Nanobody variants against an ABM domain-containing protein

The target was a bacterial ABM domain-containing protein.

Target sequence: MVDNCVSIHPYFVIKPGCSDQFREVCKKFISKTSSEQGCLYYGFSFAGHQAFCREGYVDADAALLHLDNVGVVIQEALQYAEIERLEIHGNADQLDILKEKVAALNPVLFTLEQGFRH

Starting nanobody sequence: QVQLQESGGGLVQAGGSLRLSCTTSGFTDGILMVSWFRQAPGEEREFVGAIRLRDGTTYYADSVKGRFTISRDNAKNTFYLQMNSLKTEDTAVYYCAALGPDSLIFFLPSAYKYWGQGTQVTVSS

Structure prediction before any mutation:
């Protein structure tokens, strides 16, 4: 079975005093993402001043559509947080589709070599 | 060669309006978007808004949504930024820029290869 899932792993550090504002932005992310047919899972988790989005997409095209859909919301989020690290995981073919399109975000690309998805 | 040039900047009272123009030439089929950025003294360039050339879809930063409008005039190869209800916080140098085919990250200045020289907008109280 070919696993074409692309997962995005943004690690946020919330700026001092911006916790409420960042959480309001997360609601906007959820609202815009909830209608995306290619989104498999999507949610924000928090550890003190750190936040993370658990997000997965059926393939690279779905991930690109998501980034286009939420691009303005990402810009807003950066007023209240920094992205400490951004990872994108997927098989080689899927990463080849997206890597130039997202290079400005400086992601670390992780090539999926072994695994499964039910 | 792709070129952009802004005009229409100036001094305006808070609550007033101003329209900026971005005259373009040399656009290829690969140019996907025209965008406006602004830079206040001592700050980074900030996304203001964009228009997608293929279908005219517009995008706006939350800080300007409802106050600024992007439009185009294909006959004049010109893009406009209509700025209404101006605030002192809108004081900046405004740039237009063109996004090529290599990136879709339209809200980051680093994604853009082609820039105008900028036009100063000053909003007084």
């Amino acid at each position: 079975m070919v696993d074409n899932c692309v997962s995005i792993h943004p690690y946020f550090v919330i700026k001092p005093g911006c916790s409420d504002q960042f959480r309001e932005v997360c609601k906007k992310f959820i609202s815009k993402t909830s209608s995306e047919q290619g989104c498999l899972y999507y949610g924000f988790s928090f550890a003190g001043h750190q936040a993370f989005c658990r997000e997965g997409y059926v393939d690279a095209d779905a991930a690109l559509l998501h980034l286009d859909n939420v691009g303005v919301v990402i810009q807003e989020a950066l007023q209240y947080a920094e992205i400490e690290r951004l990872e994108i995981h997927g098989n080689a073919d899927q990463l080849d589709i997206l890597k130039e399109k997202v290079a400005a975000l400086n992601p670390v690309l992780f090539t999926l070599e072994q695994g499964f998805r039910h | 060669q792709v070129q952009l040039q802004e005009s229409g900047g100036g001094l305006v009272q808070a609550g007033g309006s101003l329209r900026l123009s971005c005259t373009t030439s040399g656009f290829t089929d690969g140019i996907l978007m025209v965008s406006w950025f602004r830079q206040a003294p001592g700050e980074e360039r900030e996304f203001v808004g964009a228009i997608r050339l293929r279908d005219g879809t517009t995008y706006y930063a939350d800080s300007v949504k409802g106050r600024f409008t992007i439009s185009r005039d294909n006959a004049k190869n010109t893009f406009y930024l209509q700025m209404n209800s101006l605030k002192t916080e809108d004081t900046a140098v405004y740039y237009c820029a063109a996004l090529g085919p290599d990136s879709l990250i339209f809200f980051l200045p680093s994604a853009y290869k082609y820039w105008g020289q900028g036009t100063q907008v000053t909003v007084s109280s």

All structures and binding outcomes described here were predicted by computer, and none was measured.

Candidate 1 carried two edits in the binder's CDR3 loop, L to F at position 104 and F to Y at position 106. Benchmarked against the starting design, it ranked far higher for predicted binding and became the incumbent. Binder F106 had rested against G71 and V72 in a target helix. Tyrosine kept that packing, extended it to target D68, and hydrogen-bonded to the backbone of D68, G71 and V72. Binder Y59 also gained a hydrogen bond to target D68. At position 104, phenylalanine kept leucine's contacts with target L64 and K101 but lost L67. The tyrosine hydroxyl was a plausible source of the gain, although the edits were not separated.

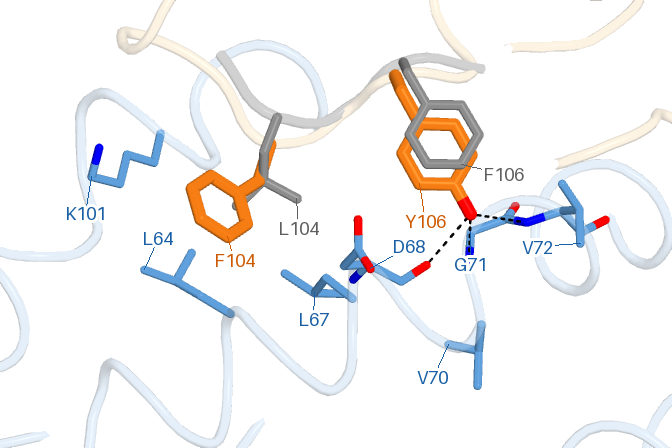
L to F at position 104 and F to Y at position 106 beside target L64, L67, D68, G71, V72 and K101, with old side chains gray, new ones orange and target residues blue. Only one of the repeated predictions is pictured each time, with dashes for its possible hydrogen bonds; the text counts only contacts that most of the models share.

Candidate 2 changed D to K at position 102 in CDR3. The binder bearing this edit was predicted to underperform the incumbent and was set aside. Lysine removed a negative charge lying near target E100 and kept the backbone hydrogen bond to target K101. However, binder P101 and S103 both lost their hydrogen bonds to that same residue, which may have outweighed any relief of repulsion.

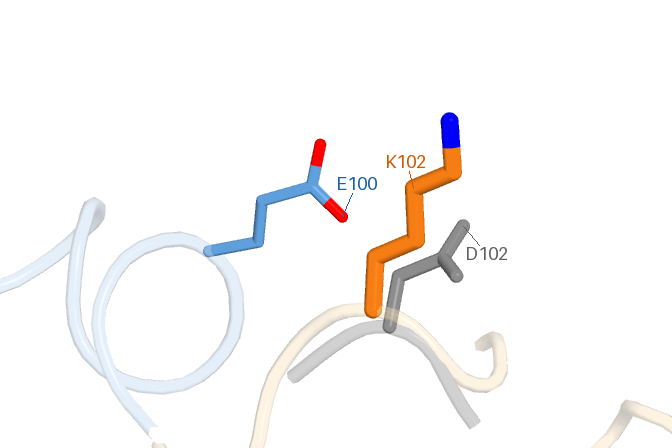
D to K at position 102, shown with target E100.

Candidate 3 changed F to I at position 104. By the predictions, this edit probably improved binding, and it was carried forward. Isoleucine preserved the packing against target L64 and K101 and the backbone hydrogen bond with K101, while regaining contact with target L67. A compact, branched side chain may have fitted these helical leucines better than a flat ring.

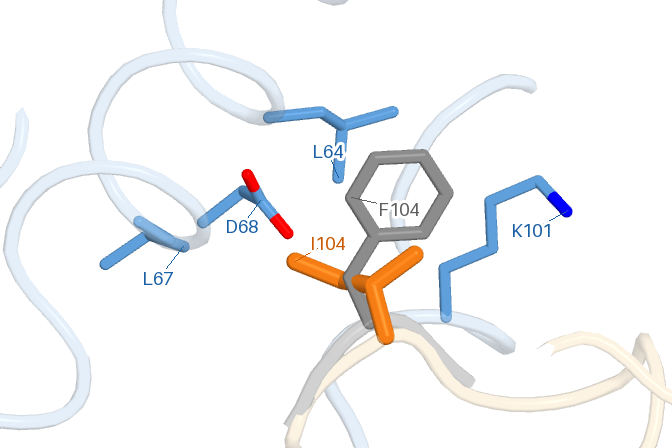
F to I at position 104, with target L64, L67, D68 and K101.

Candidate 4 changed S to K at position 103 in CDR3. Set against the incumbent, it ranked far lower for predicted binding. Serine had hydrogen-bonded to the backbone of target K101, whereas lysine found no lasting partner, and binder D102 also lost its packing against target E100. The site appeared to suit a short hydroxyl-bearing residue that could reach the backbone at close range.

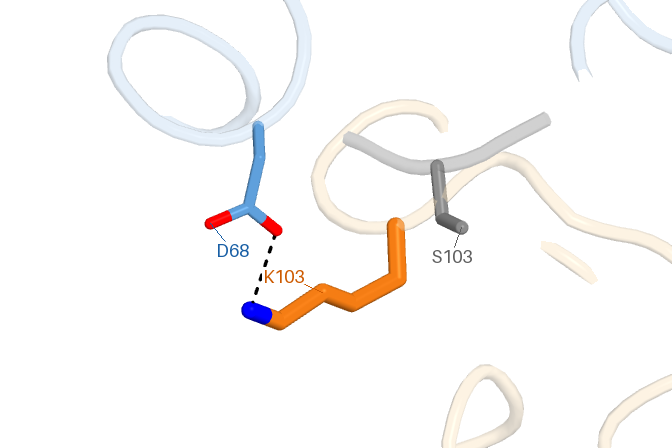
S to K at position 103 with target D68, the old binder overlaid on the new pose.

Candidate 5 combined D to G at position 102, S to T at position 103 and Y to N at position 106. The binder bearing them fell far short of the incumbent in the predictions and could not be placed reliably on the target. The old residues had supplied hydrogen bonds to target K101 and to the helix carrying D68. Glycine may have loosened the loop, and asparagine lacked the ring's packing surface, but no single edit could be blamed.

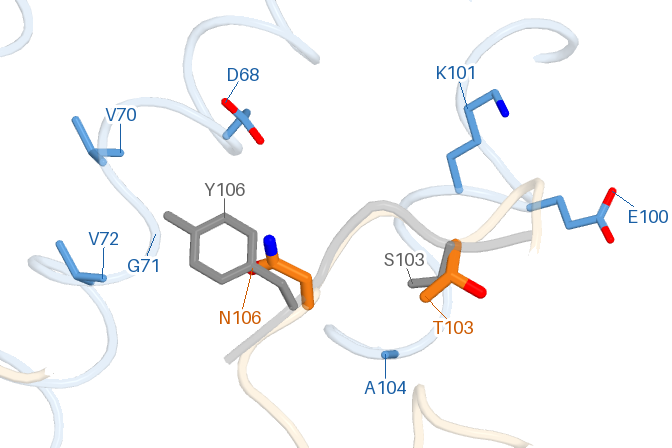
Y to N at position 106 and S to T at position 103, overlaid on the earlier design's pose, with target D68, G71, V72, E100 and K101.

Candidate 6 paired I to N at position 104 with I to F at position 105, both in CDR3. Together they were expected to impair binding severely, and the modelled arrangement was uncertain. Binder I104 had lain against target L64, L67 and K101, and binder I105 against target V102, A104 and L105. A polar amide among the leucines, a bulkier ring at position 105, or both could have spoiled this largely nonpolar fit.

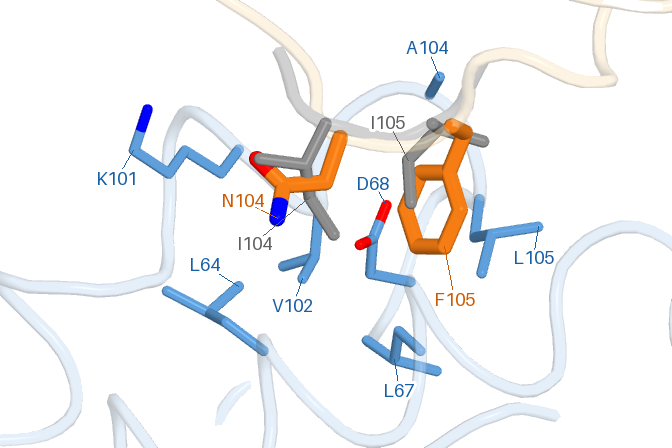
I to N at position 104 and I to F at position 105, with target L64, L67, K101, V102, A104 and L105.

Candidate 7 changed L to D at position 108 in CDR3. Compared with the incumbent, it ranked lower for computed binding. Leucine had packed against target A104, which aspartate only grazed. Alanine's methyl group offered nothing to pair with a carboxylate, so the edit seemed to give up a small hydrophobic contact without compensation.

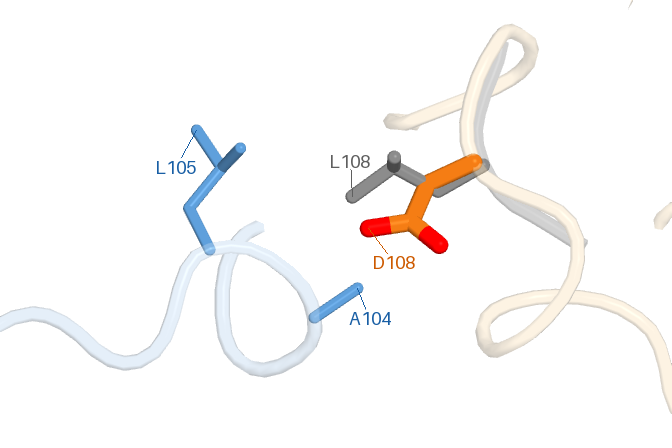
L to D at position 108, with target A104 and L105.

Candidate 8 combined I to F at position 105 and Y to F at position 106. This binder was predicted to underperform the incumbent by a wide margin, with no dependable placement from which to read new contacts. It lacked both the isoleucine that met target V102, A104 and L105 and the hydroxyl facing the target backbone around D68. The starting design had docked with F106, which cast some suspicion on F105, though neither edit was tested alone.

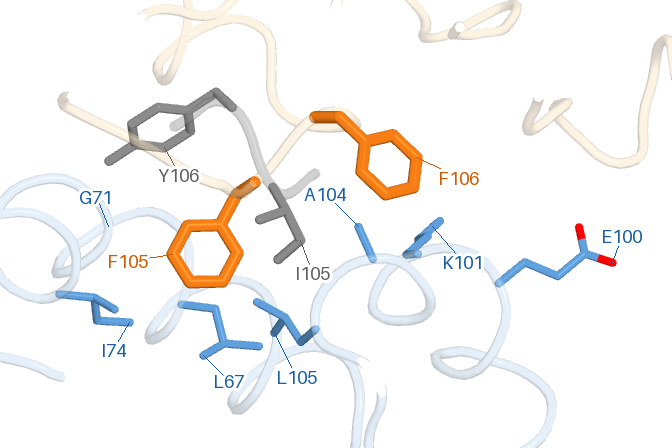
I to F at position 105 and Y to F at position 106, with target L67, G71, I74, K101, A104 and L105.

Candidate 9 combined S to M at position 103 and I to W at position 105. The pair probably weakened binding greatly, according to the predictions, and left the binder's position unresolved. Methionine had no hydroxyl to replace serine's bond to target K101, and tryptophan was much larger than the isoleucine beside target V102, A104 and L105. Either difference could have contributed.

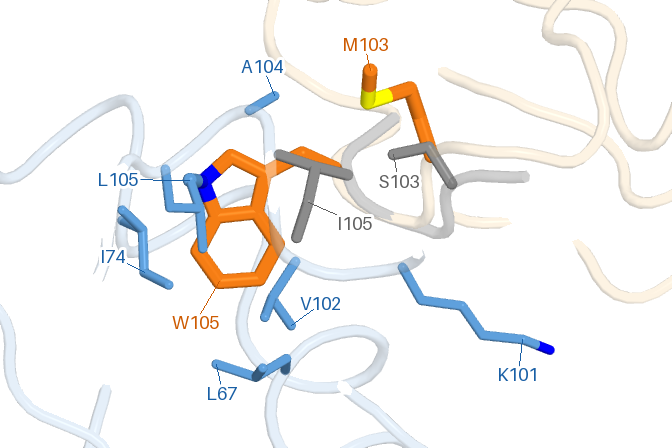
S to M at position 103 and I to W at position 105, with target L67, I74, K101, V102, A104 and L105.

Candidate 10 changed F to T at position 107 in CDR3. Benchmarked against the incumbent, it ranked far lower for predicted binding and gave no trustworthy complex. The phenyl ring had touched target G71, I74 and Q75 in one helical stretch and target L105 in another. Threonine was presumably too small and polar to span them.

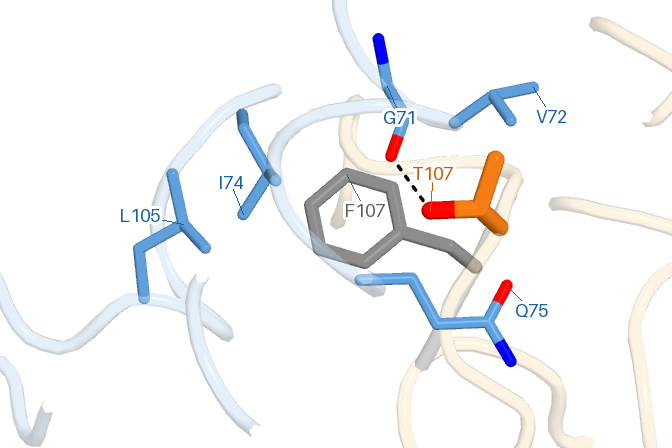
F to T at position 107, with target G71, V72, I74, Q75 and L105.

Candidate 11 changed Y to V at position 106. The binder bearing valine did far worse than the incumbent in the modelling, and its docking was unclear. Valine had neither the reach nor the hydroxyl with which tyrosine had engaged target D68, G71 and V72. This single edit supported the importance of Y106, without distinguishing the ring's contribution from the hydroxyl's.

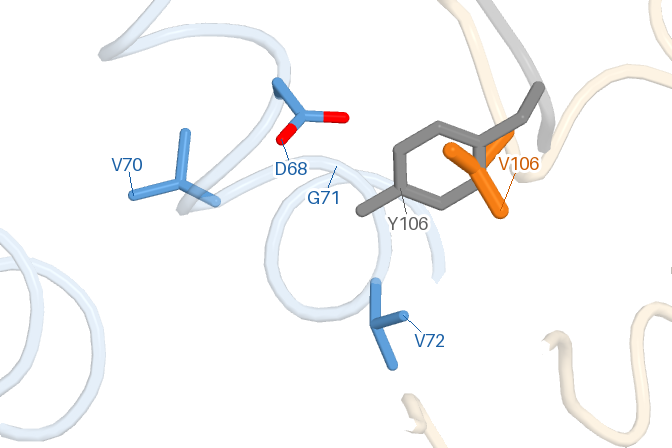
Y to V at position 106, with target D68, V70, G71 and V72.

Candidate 12 combined D to H at position 102, I to V at position 104 and Y to H at position 106. These edits were predicted to impair binding sharply. Binder H102 still touched target E100 but lost the backbone bond to target K101, and binder V104 no longer reached target L67. Binder H106 held on to target D68 while losing G71 and V72, and binder F107 lost target L105. The smaller side chains at 104 and 106 seemed to cover the helix less fully, though each edit's share remained unknown.

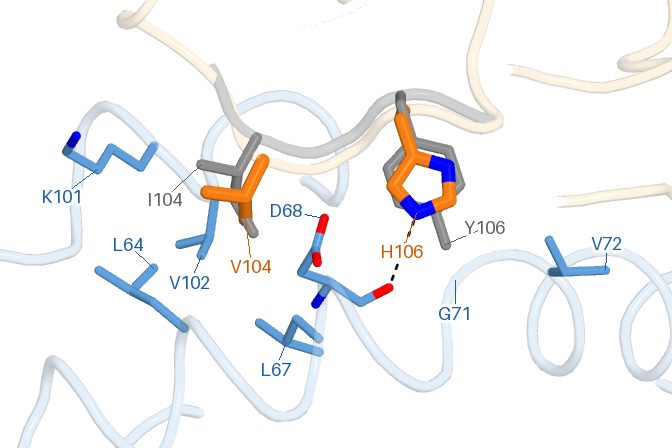
I to V at position 104 and Y to H at position 106, with target L64, L67, D68, G71, V72 and K101.

Candidate 13 combined L to N at position 32 in CDR1, R to S at position 54 in CDR2 and P to K at position 101 in CDR3. It ranked above the incumbent for predicted binding, and all three edits were carried forward. Positions 32 and 54 made no persistent target contact before or after, and the binder's new K101 kept proline's backbone hydrogen bond to target K101. Packing was lost between binder D62 and target E76, and between binder L108 and target A104. The contacts did not explain the gain.

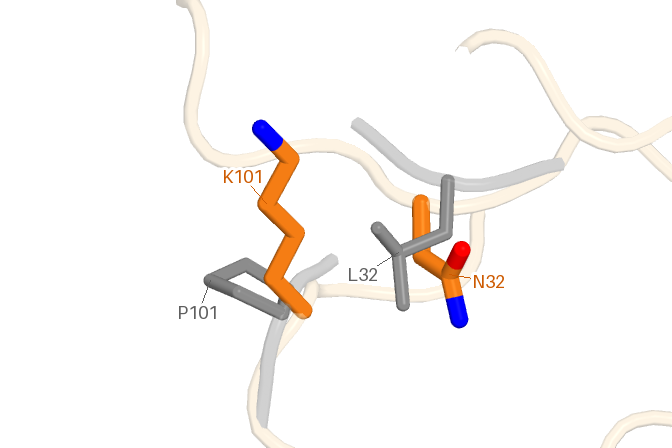
P to K at position 101 and L to N at position 32, with no target residue near enough to draw.

Candidate 14 changed I to W at position 105. The binder bearing this edit underperformed the new incumbent in predicted binding. Tryptophan kept the contacts with target V102, A104 and L105, reached target L67 and L86, and hydrogen-bonded to the V102 backbone. Binder I104 also gained contact with target D68 and V102. However, binder K101 lost its bond to target K101, and binder F107 lost target L105. The large ring may have made its extra contacts at its neighbours' expense.

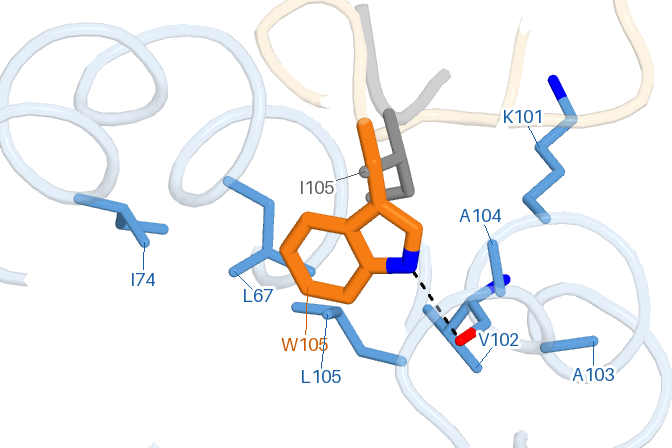
I to W at position 105, with target L67, I74, K101, V102, A104 and L105.

Candidate 15 changed D to I at position 102. As modelled, this edit probably impaired binding greatly. Aspartate had only brushed target E100 and K101 in the incumbent. Isoleucine packed against E100, but the backbone hydrogen bond from binder K101 to target K101 disappeared. Lysine at position 102 had cost the equivalent bond, suggesting that aspartate mattered through the shape of the loop.

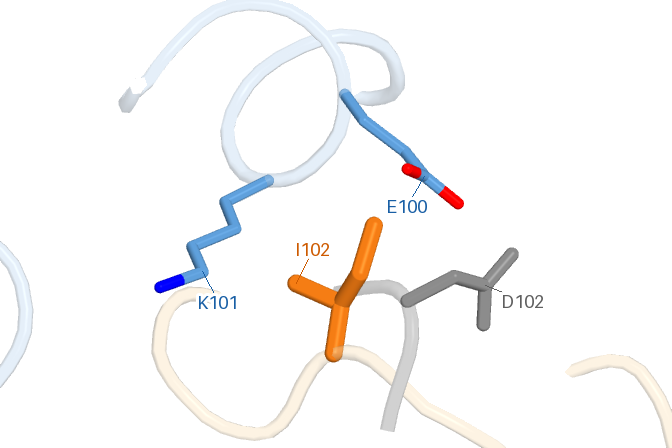
D to I at position 102, with target E100 and K101.

Candidate 13 was the best design overall, ranking far above the start for predicted binding, with a confidently modelled interface. It differed from the start by carrying N32, S54, K101, I104 and Y106.

Final nanobody sequence: QVQLQESGGGLVQAGGSLRLSCTTSGFTDGINMVSWFRQAPGEEREFVGAIRLSDGTTYYADSVKGRFTISRDNAKNTFYLQMNSLKTEDTAVYYCAALGKDSIIYFLPSAYKYWGQGTQVTVSS

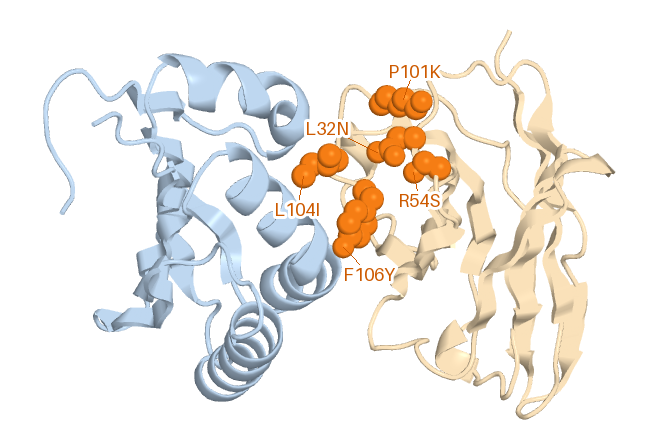
The whole final complex, with the target pale blue, the binder pale orange and side chains that differ from the start as orange spheres.

The predictions favored a binder whose CDR3 combined close nonpolar packing on the target's helices with hydrogen bonds to its backbone. That meant tyrosine at 106 against target D68, G71 and V72, and phenylalanine at 107 spanning target G71, I74, Q75 and L105. Medium-sized, branched isoleucines suited position 104, by target L64 and K101, and position 105, by target V102, A104 and L105. Serine at 103 and the backbone at 101 bonded to target K101, apparently helped by aspartate at 102. Outside the loop, binder R52 formed a salt bridge and Y59 a hydrogen bond with target D68, binder F47 lay against target V72 and Q75, and binder D62 paired with target K28, although none of these was varied.

The predictions disfavored lysine or isoleucine at 102, lysine at 103, bulky rings in place of isoleucine at 104 or 105, small replacements for the aromatics at 106 and 107, and aspartate in place of leucine at 108. Edits that added contacts or removed a nearby like charge still ranked lower when they cost the loop's hydrogen bonding to target K101.